# Reading the interface of a minibinder against a wheat terpene synthase domain

The target was a terpene synthase metal-binding domain-containing protein from Triticum (wheat), possibly a single domain of it.

Target sequence: MEMLRTFENIEAEMPANTNYDIAHLKKAVQNNVTGYLEEAKWSHRNHKPSFVDQVKLTSLNIGVPTICVSMMAGMSDAMMKPALKWAASVPDVVISVGKISRFMNDIGAFERRKCKGDLASTVECYINEYNVTTEVAITKIVALIEQEWKTLNQARFENHLLPALQQFISLAISTTFFYGNRNDVYTHSAHMQWTIERLFLKNM

Starting binder sequence: SLPGFSPELLKRIFTARGYLIIFGIQDPETKARMRAELNEAIAAGSVEGLVELNDKFFDIQAEDREANQ

Here is the predicted structure of the unmutated complex.
């Protein structure tokens, strides 16, 4: 019942559109919820995932695939069905947006909460797995974020569904600016802000 | 404002993210308070208010996970 309530609340924020097959949004919400339940099982068992496993799960359960599917309701009628099917397939570019969002969130949260601990963060998973300093872990994660931006930039030149890709890129930009401005992430990621501006905002 | 975004799109993004974060909270009283806060932010209609609430919600989620280990 709680999953149904969550879906209904998200659906209520959608624009009306009879060409939008709502089954894709329902499935995306179900997948997101399943990811949260899996993460809760890790916490309950006090399981310490590897960095790779933490990233794999939590880059998806941050909500990006669900939001990307919901955003396709804004596509033109001609593009709606192919864009919706593409977003629902969780392509590599959607995964890249999810990783950017997860990493930016976790760096910001770690800086706000480092004396309180956050065992679910990708920063702490990296520190624990590789036995490195906080600065080394954050430097690596910033490099991973930049790698994902390069993946998104390359996809712009290779993709036949460019209007949908632009929405996914816009989501990544919005999360980067909101997380960076509000959580002082730019103290650790000034190069990333300059890279985003150079690659995506200067050319607009 | 951010390039390429309408206020309506931003509101939808952060509203949906708010609901998804609330679902991940294990403590029922915390969920109830977060729902009330989200409803107030939606009614106020401010992008900035929704963004601030999302940041608060991520912090609450981290605390909820730690409390339930």
């Amino acid at each position: 019942m709680e999953m149904l309530r969550t879906f209904e609340n998200i659906e209520a924020e959608m624009p009306a559109n009879t060409n939008y097959d709502i089954a894709h949004l329902k499935k995306a919400v179900q997948n997101n919820v399943t990811g949260y339940l899996e993460e809760a099982k890790w916490s309950h068992r006090n399981h310490k995932p590897s960095f790779v496993d933490q990233v794999k799960l939590t880059s998806l359960n941050i909500g990006v695939p669900t939001i990307c599917v919901s955003m396709m309701a804004g596509m033109s009628d001609a593009m709606m069905k192919p864009a919706l099917k593409w977003a629902a397939s969780v392509p590599d570019v959607v995964i890249s947006v999810g990783k950017i969002s997860r990493f930016m969130n976790d760096i910001g949260a770690f800086e706000r909460r480092k004396c309180k601990g956050d065992l679910a963060s990708t920063v702490e998973c990296y520190i624990n797995e590789y036995n490195v300093t906080t600065e080394v872990a954050i430097t690596k994660i910033v490099a991973l974020i930049e790698q994902e931006w390069k993946t998104l930039n390359q996809a712009r030149f290779e993709n036949h569904l460019l209007p949908a890709l632009q929405q996914f890129i816009s989501l990544a930009i919005s999360t980067t600016f909101f997380y960076g401005n509000r959580n002082d992430v730019y103290t650790h990621s000034a190069h990333m802000q300059w890279t985003i501006e150079r690659l995506f905002l200067k050319n607009m | 404002s951010l390039p390429g975004f309408s206020p309506e799109l931003l509101k939808r993004i952060f509203t949906a993210r708010g609901y998804l974060i609330i679902f991940g909270i294990q403590d029922p009283e915390t969920k109830a308070r977060m729902r009330a806060e989200l409803n107030e932010a939606i009614a106020a209609g401010s992008v900035e208010g929704l963004v601030e609430l999302n940041d608060k919600f991520f912090d609450i989620q981290a605390e909820d996970r730690e409390a339930n280990q």

The 69-residue binder had an N-terminal loop and three helices, and it lay across a largely helical site. The loop and helix 1 met target residues such as Ile10, Val33, Ile67 and Phe178. Helix 2 reached the target's Glu2, and helix 3 ran past its Glu39, Arg112 and Arg113.

All structures and binding outcomes here were computed, and none was measured. Each variant was built on the baseline, the best design up to that point, and compared with it. Mutations always refer to the binder.

## 1. Phe58Leu/Asp59Asn/Arg65Met

In helix 3, Phe58 rested against the target's Ile62 and Asn105, while Asp59 and Arg65 formed salt bridges with its Arg112 and Glu39, respectively. The combination was predicted to be harmful, and the baseline stayed.

No reliable binding pose emerged. Neutralizing both charges and shrinking an aromatic side chain could each have contributed.

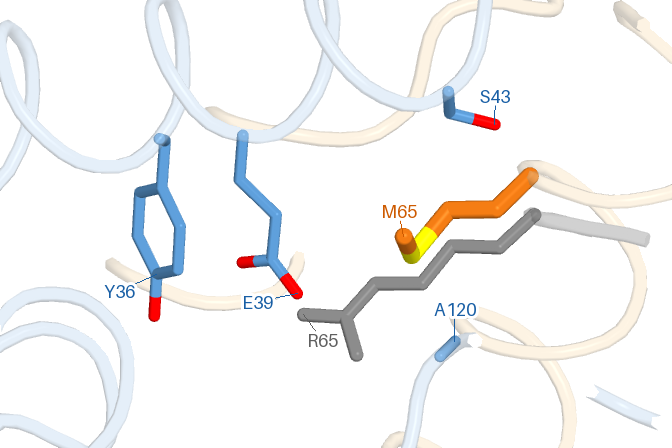
Arg65Met near target Tyr36, Glu39 and Ser43, with the old side chain in gray, the new one in orange and target residues in blue. Only one of the repeated predictions is pictured each time, with dashes for its possible hydrogen bonds; the text counts only contacts that most of the models share.

## 2. Leu20Gly

Leu20, in helix 1, sat against the target's Ile10, Asn32 and Thr66. The calculation disfavored its replacement.

The variant could not be placed on the target with confidence. Glycine removes the whole side chain and tends to destabilize helices, so lost packing, a looser helix or both were plausible causes.

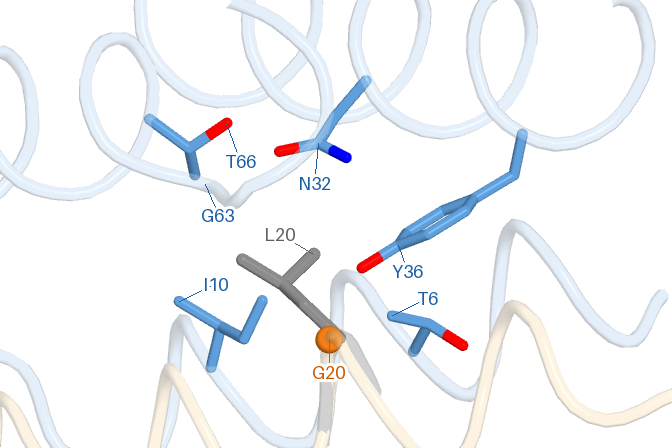
Leu20Gly laid onto the baseline pose, near target Ile10, Asn32 and Thr66.

## 3. Asp59Glu/Glu63Lys

Asp59 paired with the target's Arg112, and Glu63, one turn further along helix 3, grazed its Arg113. These mutations were predicted to be harmful together and were dropped.

The modelled pose was uncertain. Lys63 would bring a positive charge toward the target's arginines, and the longer Glu59 might have fitted its partner less well.

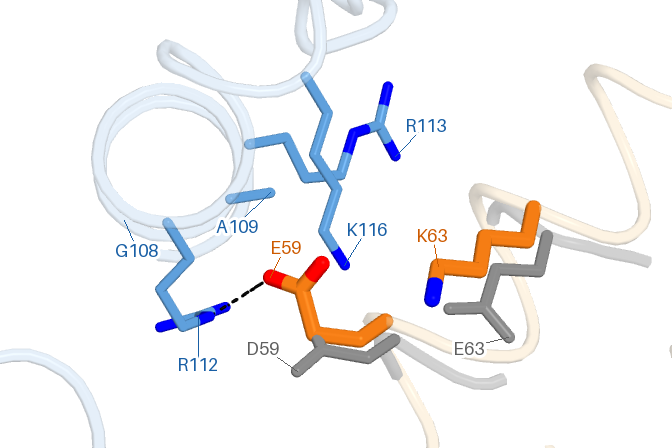
Asp59Glu/Glu63Lys beside target Arg112, Arg113 and Lys116.

## 4. Phe23Trp/Ala62Asn

Phe23, in helix 1, contacted the target's Glu2, Met3, Thr6 and Val33. Ala62, in helix 3, lay against its Arg113. The pair was disfavored by the calculation.

No dependable complex was obtained. Both replacements were larger and may have crowded the interface, although neither was tested alone.

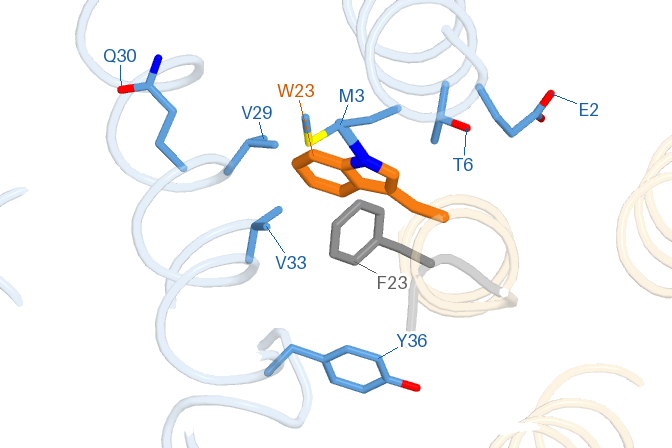
Phe23Trp among target Glu2, Met3, Thr6 and Val33.

## 5. Arg35Asp/Asn68Glu

Arg35, in helix 2, formed a salt bridge with the target's Glu2. Asn68, at the end of helix 3, only brushed its Ser43 and His44. The predicted effect was harmful, so the starting design remained the baseline.

The variant had no well-defined pose. Turning an attraction to target Glu2 into a repulsion was a reasonable explanation, but Glu68 could also have mattered.

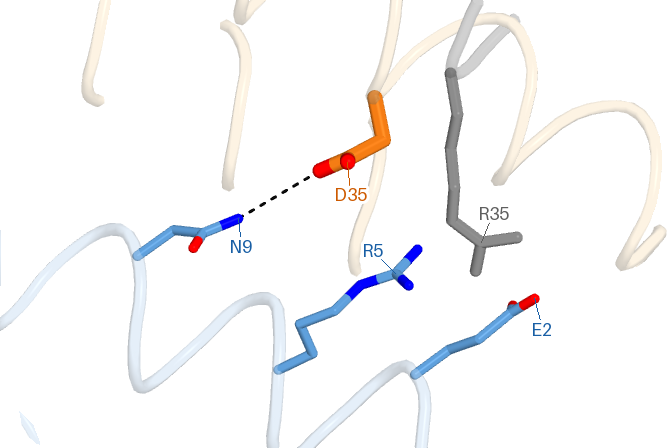
Arg35Asp near target Glu2, Arg5 and Asn9.

## 6. Phe23Leu

This mutation changed only Phe23, whose ring lay among the target's Glu2, Met3, Thr6 and Val33. It was predicted to be very helpful, and the variant became the baseline.

Leu23 kept those neighbors except Met3. Elsewhere, the backbone of binder Leu20 gained a hydrogen bond to target Tyr36, while its contact with target Asn32 disappeared, as did the salt bridge from binder Glu66 to target Arg113. The smaller hydrophobic side chain probably let helix 1 seat better, which would also fit the earlier result with tryptophan.

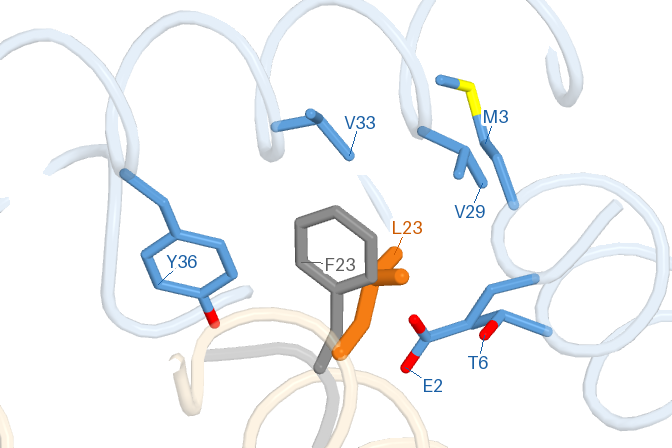
Phe23Leu with target Glu2, Thr6, Val33 and Tyr36.

## 7. Arg12Lys/Leu23Lys/Asp59Ser

Arg12, in helix 1, leaned on the target's Glu13. Leu23 touched its Glu2, Thr6 and Val33, and Asp59 paired with its Arg112 while resting against Arg113. The calculation strongly disfavored this variant.

Its placement was unreliable. Lys23 would put a charge in a partly hydrophobic spot and Ser59 could not form a salt bridge, but their effects could not be separated from that of Lys12.

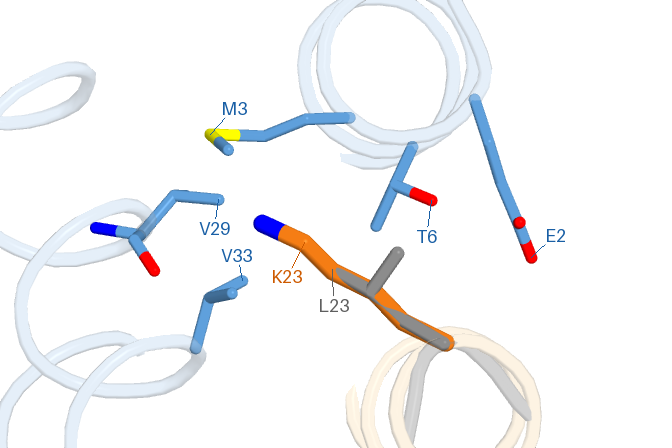
Leu23Lys laid onto the baseline pose, near target Glu2, Thr6 and Val33.

## 8. Leu2Val

In this baseline, Leu2 of the N-terminal loop made only glancing contact with the target's Ile173 and Leu201. Valine was predicted to be harmful and was not kept.

Val2 settled against target Phe177 and Phe178, and binder Asp55 gained a salt bridge to target Arg182. However, binder Ile13, Ala16 and Val51 lost their contacts with target Ile67, Ile10 and Tyr179, respectively. The local gain may have come at the expense of the wider fit.

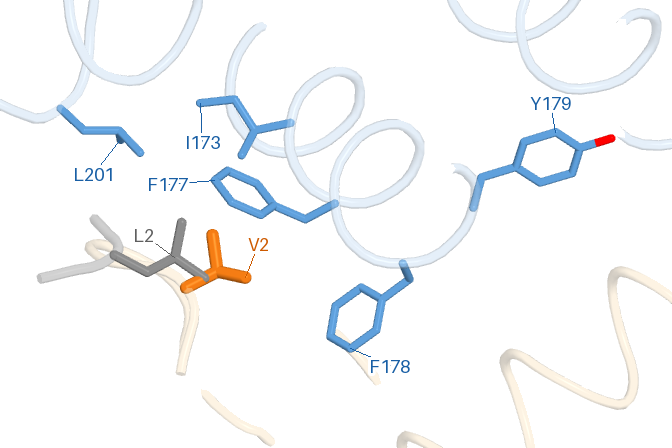
Leu2Val near target Ile173, Phe177, Phe178 and Leu201.

## 9. Leu10Ile/Arg12Lys/Asn68Phe

Leu10, in helix 1, rested on the target's Tyr179, Arg12 lay against its Glu13, and Asn68 skimmed its His44. Together the mutations were predicted to be very harmful.

No convincing pose was found. Isoleucine branches nearer the backbone than leucine and might have upset the packing, but the cause remained open.

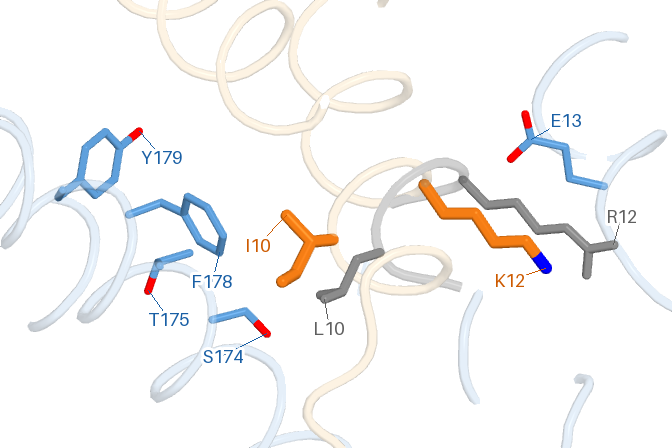
Leu10Ile/Arg12Lys with target Glu13, Phe178 and Tyr179.

## 10. Leu23Phe/Val51Lys

Leu23 sat against the target's Glu2, Thr6 and Val33, and Val51, in helix 3, against its Tyr179. This pair was heavily disfavored by the calculation.

The complex could not be modelled confidently. Restoring phenylalanine undid a large predicted gain, which might have been enough by itself. A charged Lys51 beside the target's aromatic residues may have added to the cost.

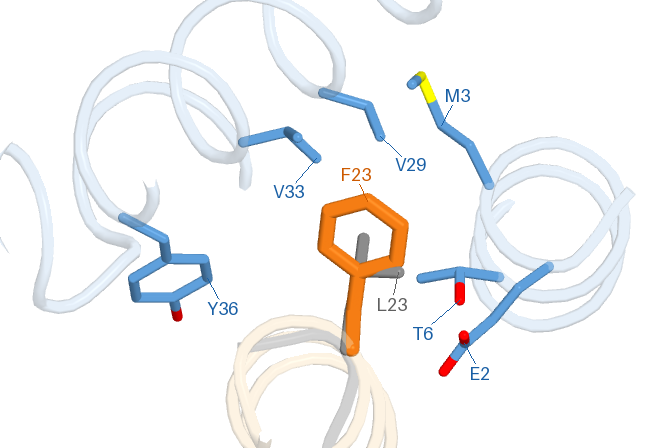
Leu23Phe laid onto the baseline pose, near target Met3, Thr6 and Val33.

## 11. Arg12Lys/Ile22Val/Arg35Asn

Arg12 contacted the target's Glu13, and Ile22, in helix 1, grazed its Glu2. Arg35 formed a salt bridge with that same Glu2, close to the like-charged target Arg5. The calculation disfavored the set by a wide margin.

Lys12 hydrogen-bonded to the backbone of target Glu13, Val22 had no lasting contact, and Asn35 hardly reached target Glu2. Binder Leu23 and Asp55 gained contacts with target Met3 and Arg182, respectively, while binder Ala16 left target Ile10. The missing Glu2 salt bridge was a plausible cause, consistent with the earlier Asp35 variant, though it was not isolated.

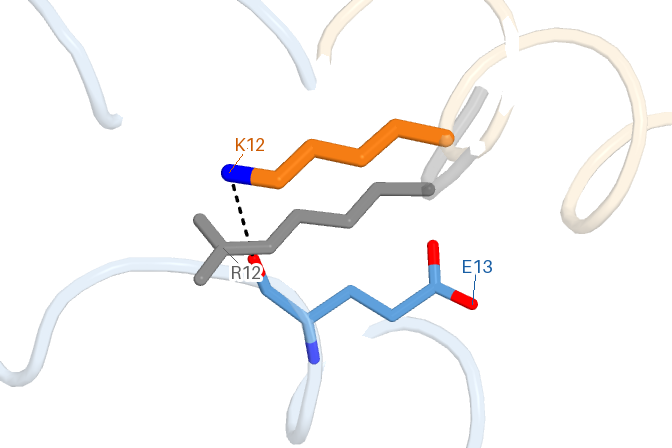
Arg12Lys beside target Glu13.

## 12. Arg12Gln/Ile21Asn/Gly24Arg

Arg12 lay against the target's Glu13, while Ile21 and Gly24, further along helix 1, lightly touched its Tyr36. The predicted effect was very harmful.

No trustworthy pose resulted. Gln12 removed a positive charge near a glutamate, Asn21 replaced a hydrophobic side chain, and Arg24 added bulk where there had been none. Any of these could have been responsible.

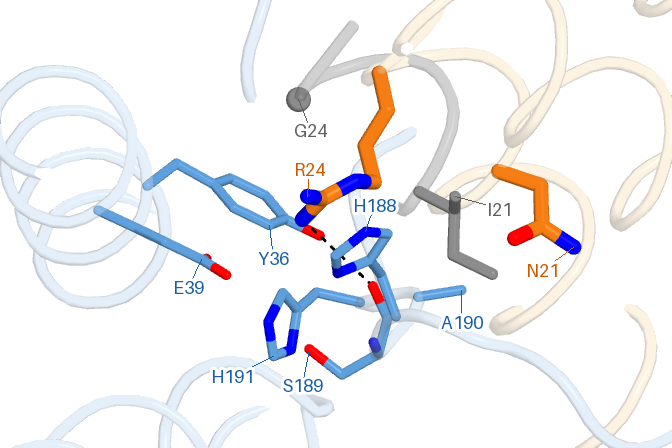
Ile21Asn/Gly24Arg near target Tyr36, Glu39 and His188.

## 13. Leu2Ala

Leu2 lay at the fringe of the target's Ile173 and Leu201. Alanine here was disfavored by the calculation, and leucine stayed.

Ala2 only brushed target Met204. Binder Ile13 gained a contact with target Met71 and binder Asp55 paired with target Arg182, but binder Glu66 came near the like-charged target Asp118. As with valine, a shorter side chain seemed to shift the wider interface, although the contacts did not clearly explain the loss.

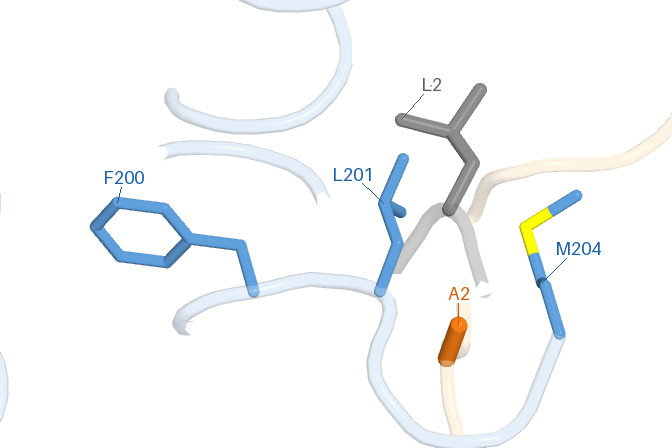
Leu2Ala with the baseline binder laid onto the new pose, near target Phe200, Leu201 and Met204.

## 14. Leu2Ile/Arg12Glu/Glu63His

Leu2 grazed the target's Ile173 and Leu201, Arg12 touched its Glu13, and Glu63 now formed a salt bridge with its Arg113. The three mutations were predicted to be very harmful, leaving the Phe23Leu design as the baseline.

The pose was again uncertain. Glu12 would face a like charge and His63 would give up the acidic half of a salt bridge, so electrostatics offered one explanation. Ile2 could not be excluded.

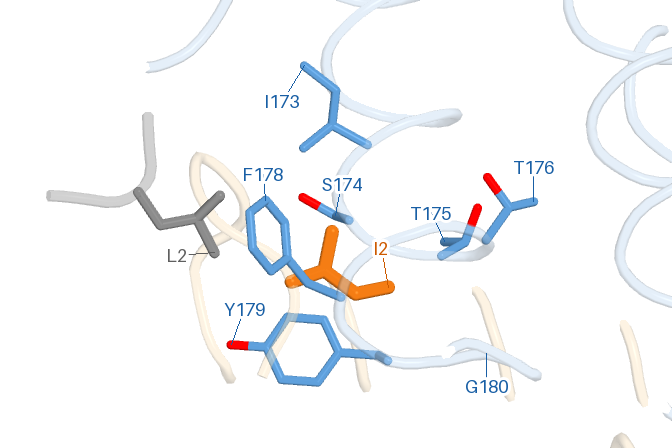
Leu2Ile laid onto the baseline pose, near target Ile173, Ser174 and Phe178.

## 15. Arg33Glu/Arg65Lys/Asn68Thr

Binder Arg33, in helix 2, had no persistent target contact. Arg65 formed a salt bridge with the target's Glu39, and Asn68 skimmed its His44. The calculation favored this variant, and all three mutations were carried forward.

Glu33 also stayed off the target, and Thr68 brushed target Ser43. Lys65 preserved the salt bridge, which methionine could not have done, and added a contact with target Ala120. Binder Leu2, Phe14 and Leu20 gained packing against target Phe177, Ser174 and Ile67, respectively.

Binder Ile13, Ala16 and Val51 lost the same contacts as in the Leu2Val variant, so those losses alone were a poor guide to the outcome. No single mutation could be credited.

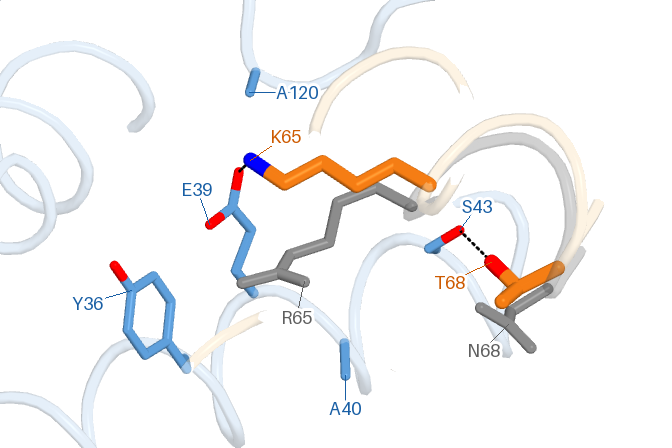
Arg65Lys/Asn68Thr near target Glu39, Ser43 and Ala120.

## 16. Phe14Ala/Asp55Trp

Phe14, in helix 1, rested on the target's Ser174 and Phe178. Asp55, in helix 3, barely reached its Arg112 and Tyr179. The pair was predicted to be helpful and entered the baseline.

Ala14 still touched target Phe178. Trp55 packed against target Phe178 and Gly180 and hydrogen-bonded to the backbone at Phe177 and Phe178. The binder's N-terminal loop moved, with Leu2 leaving those phenylalanines for target Ile169, and Ser1 and Pro3 reaching target Asn203 and Gln166. Binder Arg17 lost its contact with target Ile67.

Tryptophan offers both a broad ring and a hydrogen-bond donor, and removing Phe14 may have made room around target Phe178. The two mutations were not tested separately.

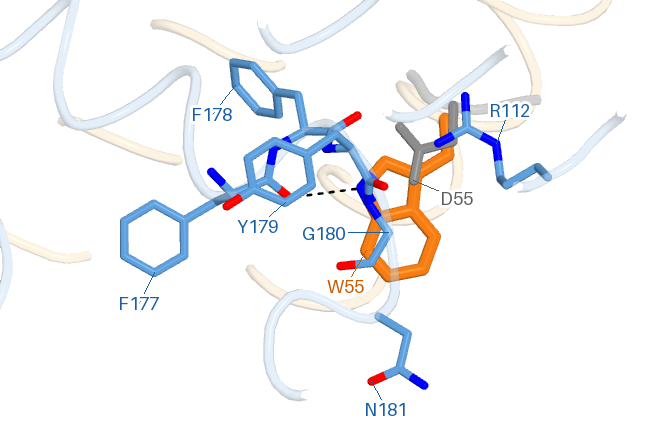
Asp55Trp beside target Phe177, Phe178 and Gly180.

## 17. Leu9Glu/Trp55Asp

Leu9, in helix 1, contacted the target's Met71. Trp55 lay against its Phe178 and Gly180 and hydrogen-bonded to the nearby backbone. These mutations were strongly disfavored by the calculation and were discarded.

No confident placement was obtained. Both exchanged hydrophobic packing for a negative charge. Earlier baselines had accommodated Asp55, but with Phe14 and Leu9 present, so the loss could not be assigned to position 55 alone.

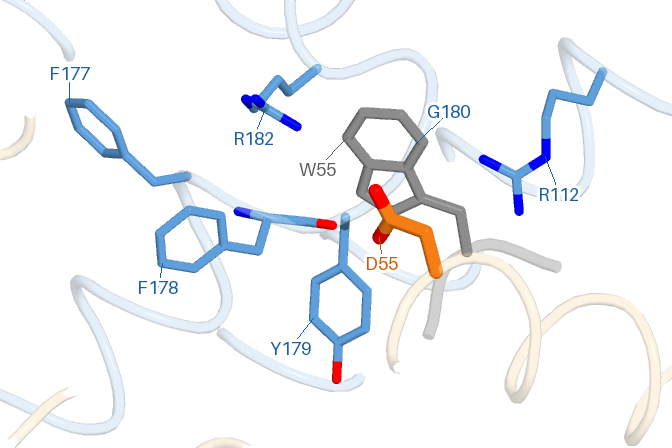
Trp55Asp near target Phe177, Phe178 and Gly180.

## The resulting design and what the target wants

The best design was variant 16, which carried Phe14Ala/Phe23Leu/Arg33Glu/Asp55Trp/Arg65Lys/Asn68Thr. It had a confidently modelled interface and was predicted to bind far better than the starting design.

Final binder sequence: SLPGFSPELLKRIATARGYLIILGIQDPETKAEMRAELNEAIAAGSVEGLVELNWKFFDIQAEDKEATQ

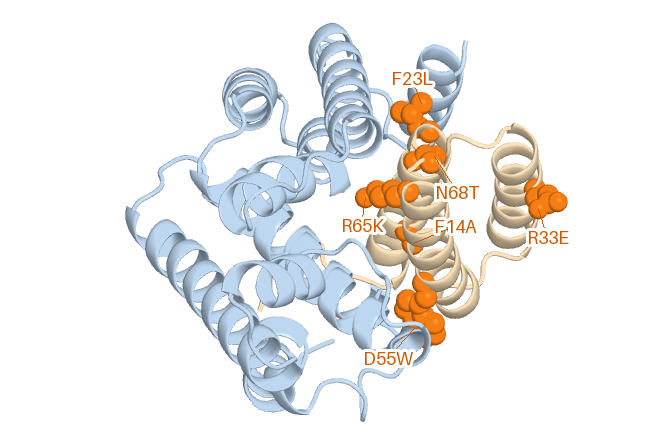
The final complex, with the target in pale blue, the binder in pale orange and side chains that differ from the start as orange spheres.

The clearest support came from single mutations. The predictions favored leucine over phenylalanine at binder position 23, against target Thr6 and Val33. They also favored keeping Leu20, against target Ile10, Thr66 and Ile67, and Leu2, which ended up among target Ile169, Ile173 and Phe200.

Target Phe178 was the center of a hydrophobic patch, covered by binder Leu10, Ile13, Ala14, Val51 and Trp55. Here the predictions favored a large aromatic hydrogen-bond donor at position 55 together with a small residue at 14.

Around these patches, the favored designs kept complementary charges. Binder Lys31 and Arg35 faced target Glu2, Lys65 faced target Glu39, and Asp59 and Glu63 faced target Arg112 and Arg113. Every variant that replaced binder Arg12, near target Glu13, was strongly disfavored, though each carried other mutations.

The predictions argued against shortening Leu2, stripping the side chain from Leu20, or placing a bulky ring at position 23. More tentatively, since the evidence came from combined mutations, they favored keeping the salt bridges intact and keeping charge away from the hydrophobic binder positions 9, 23 and 51.